Interviewer: The target is a HicA family toxin from a Streptomyces type II toxin-antitoxin system, possibly just one domain of it: MKRRDLMKRLKQIAAEKEVDFTGPEGSGRGRHETYKIGAVKVHVPRHSEIAEGTAESIIRTAVSTPSSRAKKGRTE

The starting binder is a nanobody of 118 residues: EVQLLESGGGEVQPGGSLRLSCAASGFTIIDYNMHWYRQAPGKQREWVSTIDTDGDLLYAESVKGRFTISRDNAKNTLYLQMSSLRAEDTAVYYCARGPPYYVGSLVWGQGTLVTVKP

Predicted structure:
């Protein structure tokens, strides 16, 4: 999977959950950059091609992020 | 102060077209992820489209091929061109800005109503 396509998917997940997508965090000196989807951290490899198993794991972590609209009722 | 002001909503026949506008003030739209959301009566608000800071365009599957997000940086205005409208597109449409500097929550406009009449 292209890193660009993974990043687009992560941004889409964040938008669907109505949470922010932020990063990269820290110095960025390792082989990964750390991003946040709301409060949940994801660690994205710097390489332009990301192994499919790695990309799937990152996406599963992102999908597990609580939505800002999980509450039912009169809020927003 | 940050403000988002949507316009361009109205009534339209199925198969028709509308262009929504979101005039932004208090910030420069190219520096933020910009979004459209919609909320149909009795339903939860759902994401429609995003134009990100890299200029990449993202669409919900239900609107792909029918809606186009764009911006005019000189006018500091976000657009949603809607075509091939269907009854299920009836909703209040909201413009939203992503958080500043990777901190905070979305900033929302007041919304503009789109009604697709049978």

Where do the two meet?

Designer: Along a target helix running through K8, K11, Q12, A15 and E16, and the loop that follows from E18, with target R69 joining in. Numbering is sequential along each chain, with no antibody scheme. All structures and binding effects here come from computed models of the complex, not from measurement.

The binder's framework supplies much of the surface. Its W47 lies over target Q12, A15 and E16, its Y37 hydrogen-bonds to the backbone of target A15, and its R45 forms a salt bridge with target E18. Binder Y37, L106 and W108 also rest against that glutamate, while binder Q44 and the R45 backbone hydrogen-bond to target R69. In the binder's CDR2 loop, D52 and D54 pair with target K11, and L58 sits against target K8 and K11. In CDR3, P99 meets target D20, and Y102 meets target T22 and G23.

Interviewer: Each mutation is made in the binder, on the best design so far. What does D56E in CDR2 do?

Designer: Predicted affinity is essentially unchanged. The aspartate has no stable contact, whereas the longer glutamate leans against target K8 and forms a salt bridge with target K11. That lysine already pairs with binder D52 and D54, so another acid may add little. The starting design stays.

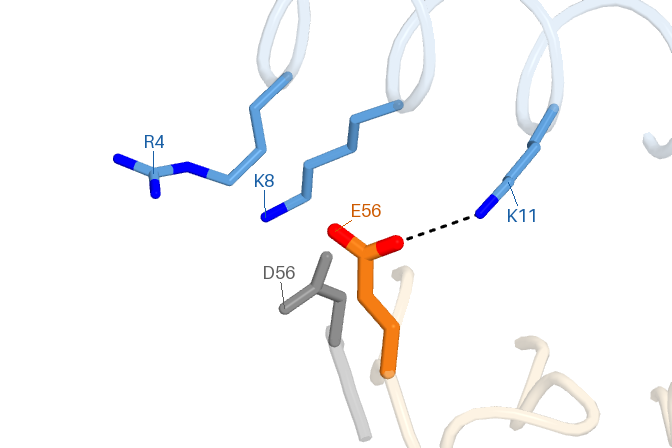
D56E beside target R4, K8 and K11, with the old side chain in gray, the new one in orange and target residues in blue. Dashes in these pictures mark polar contacts in a single prediction; the text follows the consensus of the predictions, so the two can differ.

Interviewer: And D56Q, an amide at the same position?

Designer: It ranks level with the starting design and is set aside. Glutamine reaches target K11 with a hydrogen bond, so an extra partner for this lysine seems to matter little, whether charged or neutral.

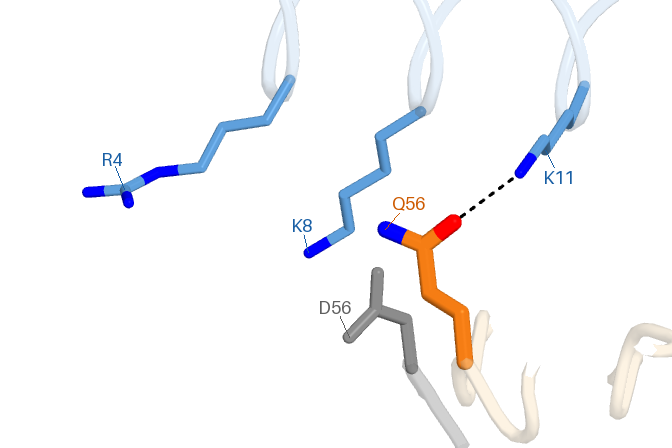
D56Q with target R4, K8 and K11.

Interviewer: How does G104N in CDR3 fare?

Designer: There is no predicted gain or loss, so glycine stays. Neither residue engages the target consistently. Elsewhere, binder R45 comes near the like charge of target K72 and binder Y37 stops resting against target A15, with no evident net effect.

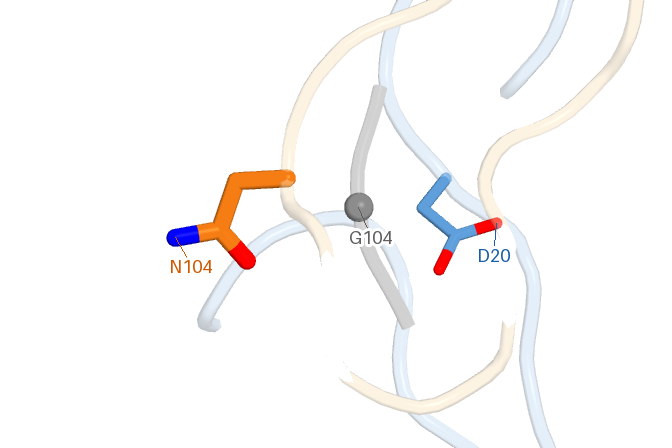
G104N shown with target D20.

Interviewer: What about its neighbor, with V103F?

Designer: The mutant performs about the same in silico and is not kept. Valine has no regular partner, while the larger phenylalanine lies against target D20 and T22. However, packing is lost between binder Y37 and target A15, and between binder L106 and target E18, so the changes may cancel.

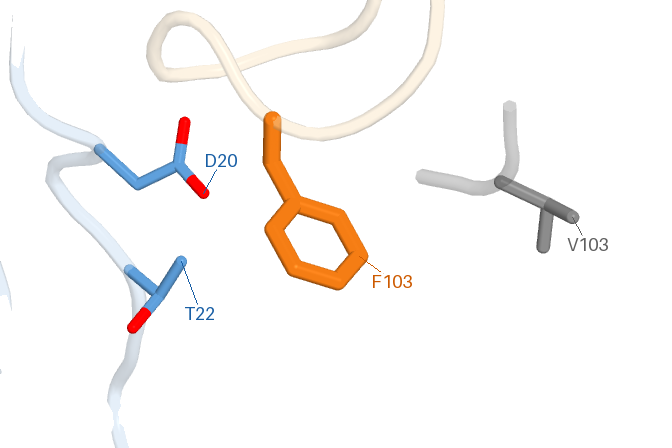
V103F near target D20 and T22, with the old binder laid onto the new pose.

Interviewer: What happens with L58E in CDR2?

Designer: It is expected to be a weaker binder. Leucine lies against target K8 and K11, and with glutamate the complex cannot be modelled reliably. An acid beside lysines looks attractive, but lysine also has a long hydrocarbon stem, which may be what leucine is using.

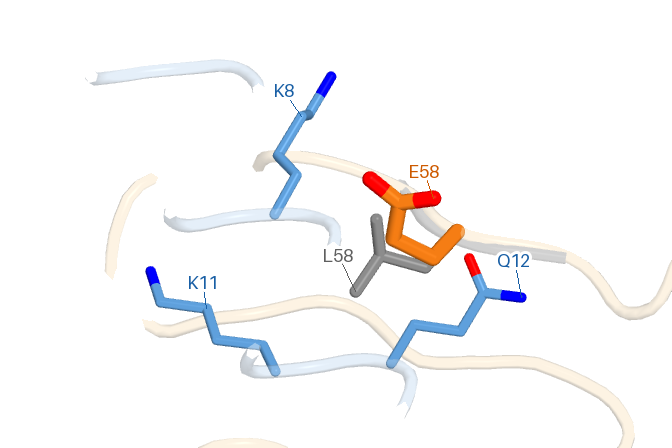
L58E laid onto the earlier design's pose, with target K8, K11 and Q12.

Interviewer: And L58I, the isomer of leucine?

Designer: That ranks lower than the starting design too, and its placement is too uncertain to read contacts from. Isoleucine is similarly hydrophobic but branches closer to the backbone, which suggests that shape matters against these lysines.

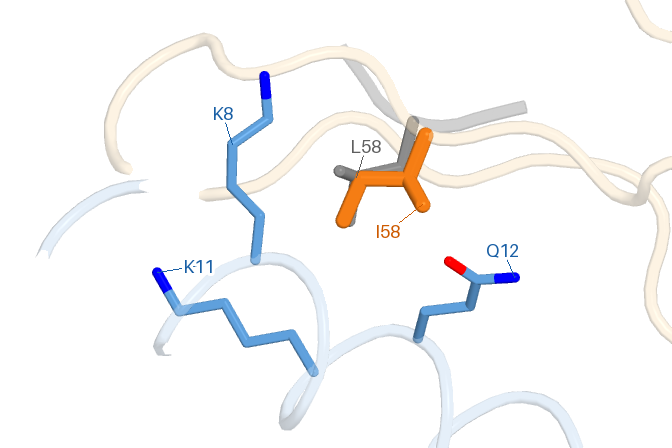
L58I beside target K8, K11 and Q12.

Interviewer: How does L58Q compare?

Designer: Predicted affinity is lower. No dependable binding arrangement emerges to show what replaces leucine's packing. Glutamine is polar but uncharged, so the trouble with glutamate is probably more than its charge.

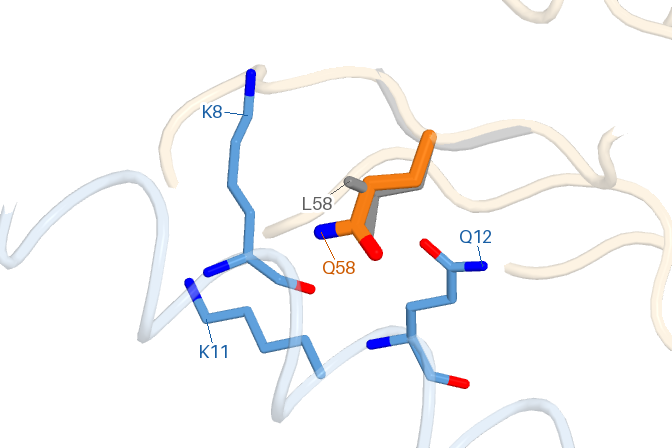
L58Q placed on the earlier design's pose, near target K8, K11 and Q12.

Interviewer: What does Y102D do in CDR3?

Designer: It leaves the ranking about where it is. Tyrosine's packing against target T22 and G23 gives way to a salt bridge between the aspartate and target K36. These may be interactions of similar worth, and the mutation is not carried forward.

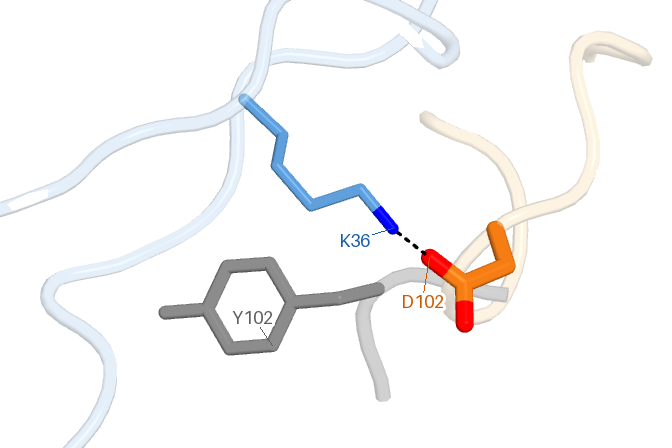
Y102D and target K36, with the old binder laid onto the new pose.

Interviewer: What comes of an aromatic residue in CDR2, L58W?

Designer: It underperforms the starting design in silico. Tryptophan offers more hydrophobic surface, but its rigid rings may fit poorly where leucine meets target K8 and K11. That is an inference, since the mutant's modelled position is unreliable.

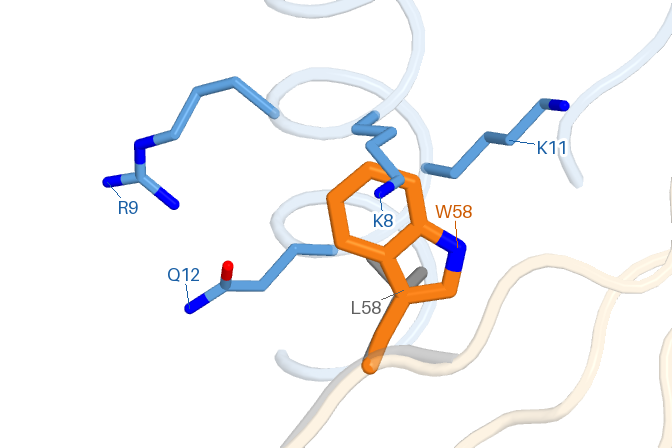
L58W laid onto the earlier design's pose, with target K8, R9, K11 and Q12.

Interviewer: And a small one, L58S?

Designer: That is a predicted loss, so leucine stays. Again the docking is uncertain. Serine is short and polar, and presumably cannot cover the lysine stems as leucine does.

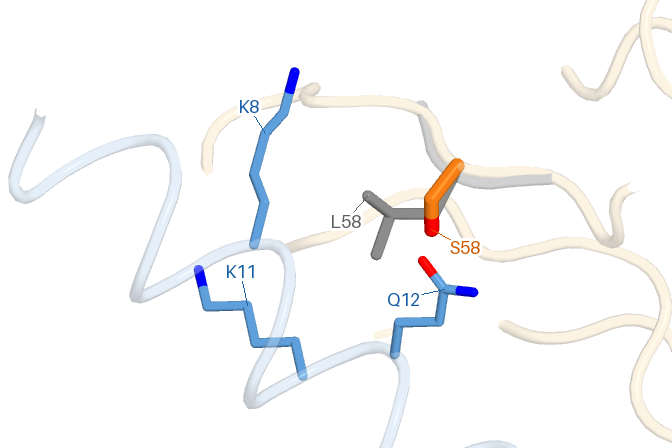
L58S placed on the earlier design's pose, beside target K8, K11 and Q12.

Interviewer: How about T53R, also in CDR2?

Designer: This mutant ranks higher and becomes the best design so far. Threonine has no lasting contact, and arginine only grazes target T22. A long, positive side chain could suit a target loop bearing the acidic D20, but the contacts in this model do not explain the improvement.

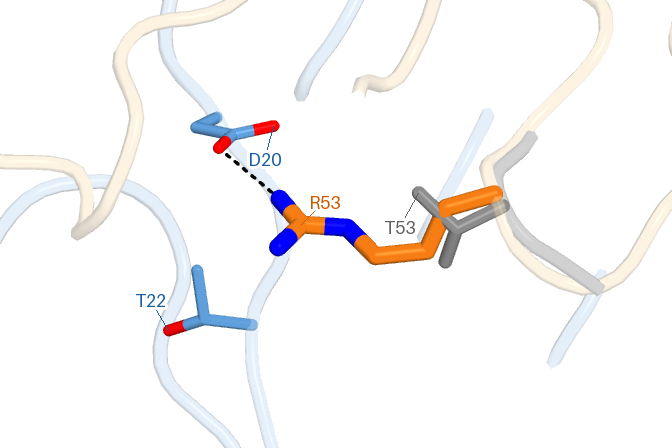
T53R near target D20 and T22, with the old binder laid onto the new pose.

Interviewer: With T53R in place, what does L58Q do?

Designer: It brings a large predicted loss against the best design so far. Leucine still rests on target K8 and K11 in that design, and glutamine again leaves no trustworthy model of the complex. The arginine apparently does not relieve the need for leucine, so the design keeps T53R alone.

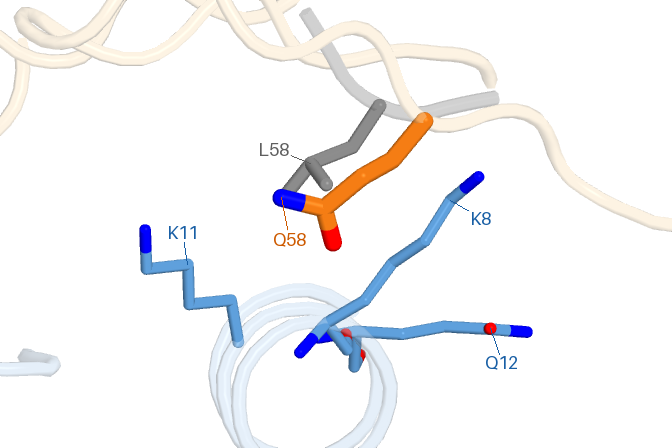
L58Q with target K8, K11 and Q12.

Interviewer: What is the result of L106F in CDR3?

Designer: It is expected to be a stronger binder, making T53R+L106F the best design so far. Leucine touches target E18, and phenylalanine keeps that contact while extending to target V19. The broad, flat ring probably covers more of this stretch of loop, including the hydrophobic valine.

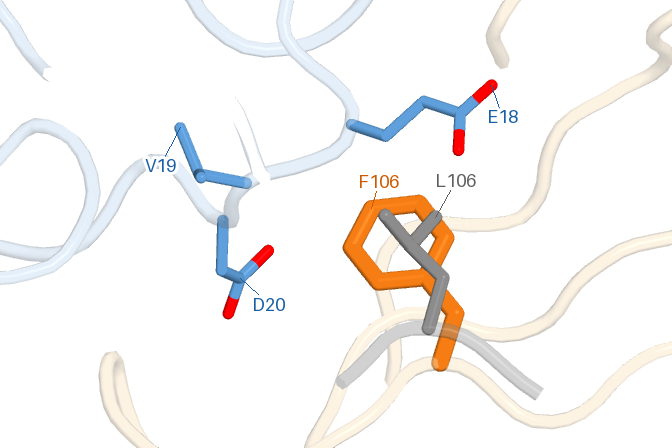
L106F beside target E18, V19 and D20.

Interviewer: And Y101G, which removes a side chain from CDR3?

Designer: Predicted affinity holds about steady. Tyrosine and glycine alike only brush target D20 and T22, so the ring seems to contribute little at the interface. Tyrosine is retained.

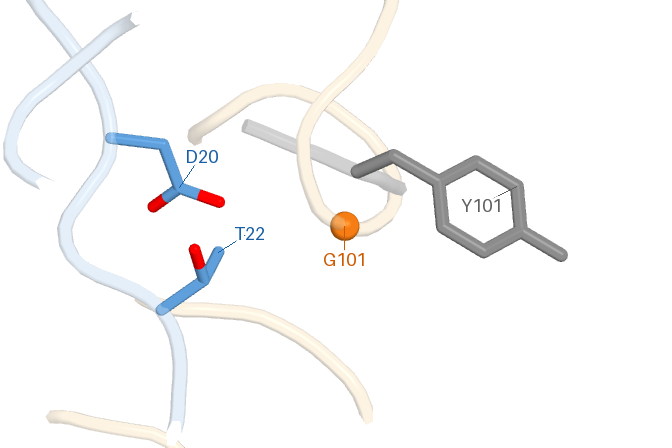
Y101G with target D20 and T22.

Interviewer: How does P99S fare in the same loop?

Designer: It outperforms the best design so far in silico and is carried forward with T53R+L106F. Proline rests against target D20, whereas serine hydrogen-bonds to it through the binder's backbone. Proline has no backbone NH to donate, so freeing that group may matter more than adding a hydroxyl. The predicted gain comes despite losing a salt bridge between binder R53 and target D20, present in the T53R+L106F model.

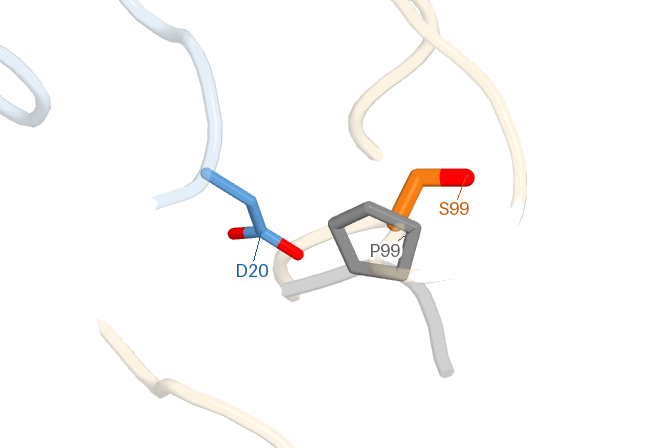
P99S next to target D20.

Interviewer: What about V103I on that background?

Designer: The two rank about equally, and valine stays. By this stage the CDR3 valine lies against target A39, while isoleucine makes no consistent contact. That small patch of packing appears dispensable.

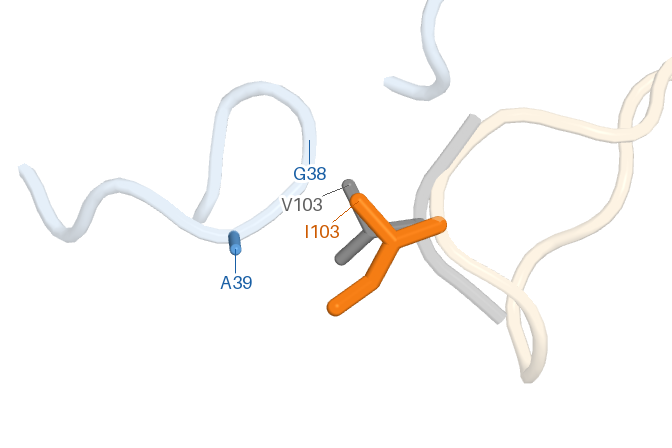
V103I with target G38 and A39.

Interviewer: What does N33K do in CDR1?

Designer: It lowers predicted affinity and is dropped. In the best design so far, asparagine hydrogen-bonds to target D20 and to the backbone of target F21, while lysine only skims F21. Although its charge complements the aspartate, lysine probably cannot reproduce the geometry of a short amide that can both donate and accept hydrogen bonds.

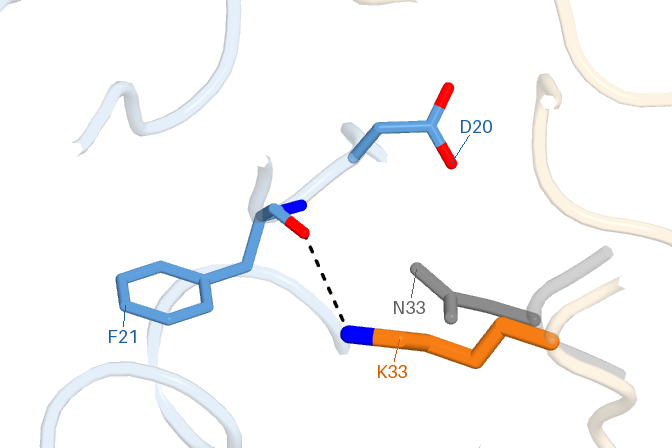
N33K beside target D20 and F21.

Interviewer: How does F106A in CDR3 compare?

Designer: The mutant is expected to be a weaker binder. Phenylalanine now spans target E18, V19 and D20, and alanine keeps no regular contact with any of them. This fits the idea that the position needs enough surface to cover the loop.

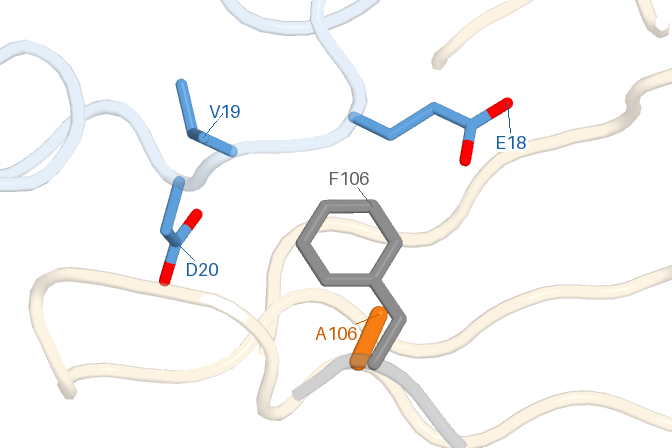
F106A with target E18, V19 and D20.

Interviewer: And F106K?

Designer: It ranks far lower, so phenylalanine stays. Lysine trades the ring's packing for a salt bridge with target D20, and the binder shifts on the target. Binder W47 picks up packing and a backbone hydrogen bond with target E18, but binder N33 loses its hydrogen bonds to target D20 and F21, and binder Y37 loses its bond to the backbone of target A15. The new charge pair seems a poor exchange for the ring and that network.

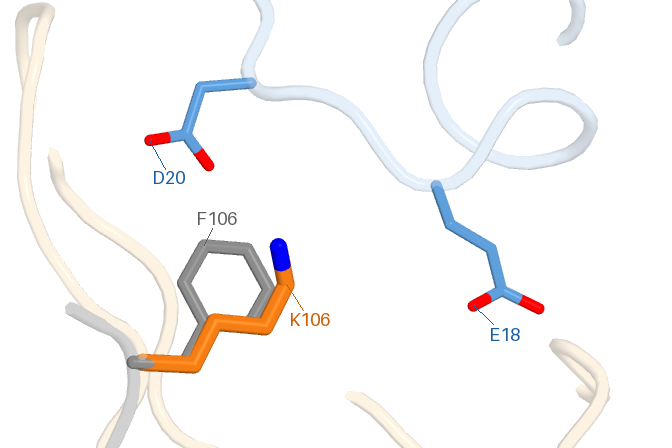
F106K near target E18 and D20, with the old binder laid onto the new pose.

Interviewer: Which design is best overall?

Designer: It is T53R+L106F+P99S: EVQLLESGGGEVQPGGSLRLSCAASGFTIIDYNMHWYRQAPGKQREWVSTIDRDGDLLYAESVKGRFTISRDNAKNTLYLQMSSLRAEDTAVYYCARGSPYYVGSFVWGQGTLVTVKP

Its predicted affinity is far higher than the starting design's, though confidence in the modelled interface is only moderate.

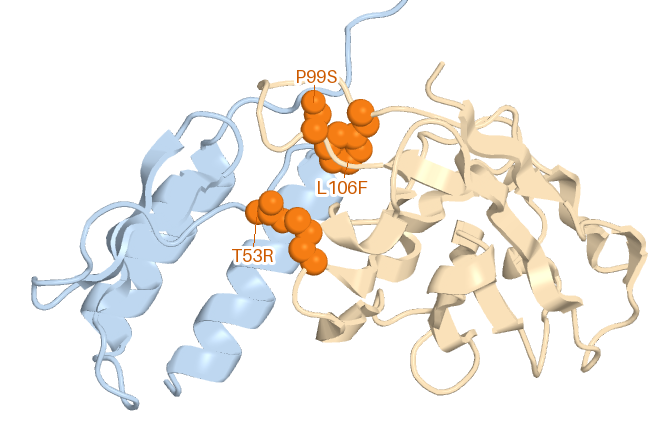
The whole final complex, with the target in pale blue, the binder in pale orange and the side chains changed by T53R+L106F+P99S as orange spheres.

Interviewer: What does this target want from a binder?

Designer: At the target's helix, the predictions favor leucine at binder position 58, against target K8 and K11. Acids sit close by, with binder D52 and D56 pairing with target K11 in the final model. Binder Y37, R45, W47 and W108 hold the stretch from target Q12 to E18, though no mutation tests them.

At the target's loop, the predictions favor broad packing and well-placed hydrogen bonds: phenylalanine at binder position 106 across target E18 to D20, serine at 99 with its backbone available to target D20, and asparagine at 33 for target D20 and F21. Arginine at binder position 53 is also favored, for less clear reasons. The mutations tried at binder positions 56 and 101 to 104 make little difference.

The models argue against replacing binder L58, even with isoleucine, and against shrinking binder F106. They also disfavor giving up a fitted contact simply to match a nearby charge, as with glutamate at binder position 58 or lysine at 33 or 106. Charged as this site is, the predictions favor side chains that preserve its packing and hydrogen bonds.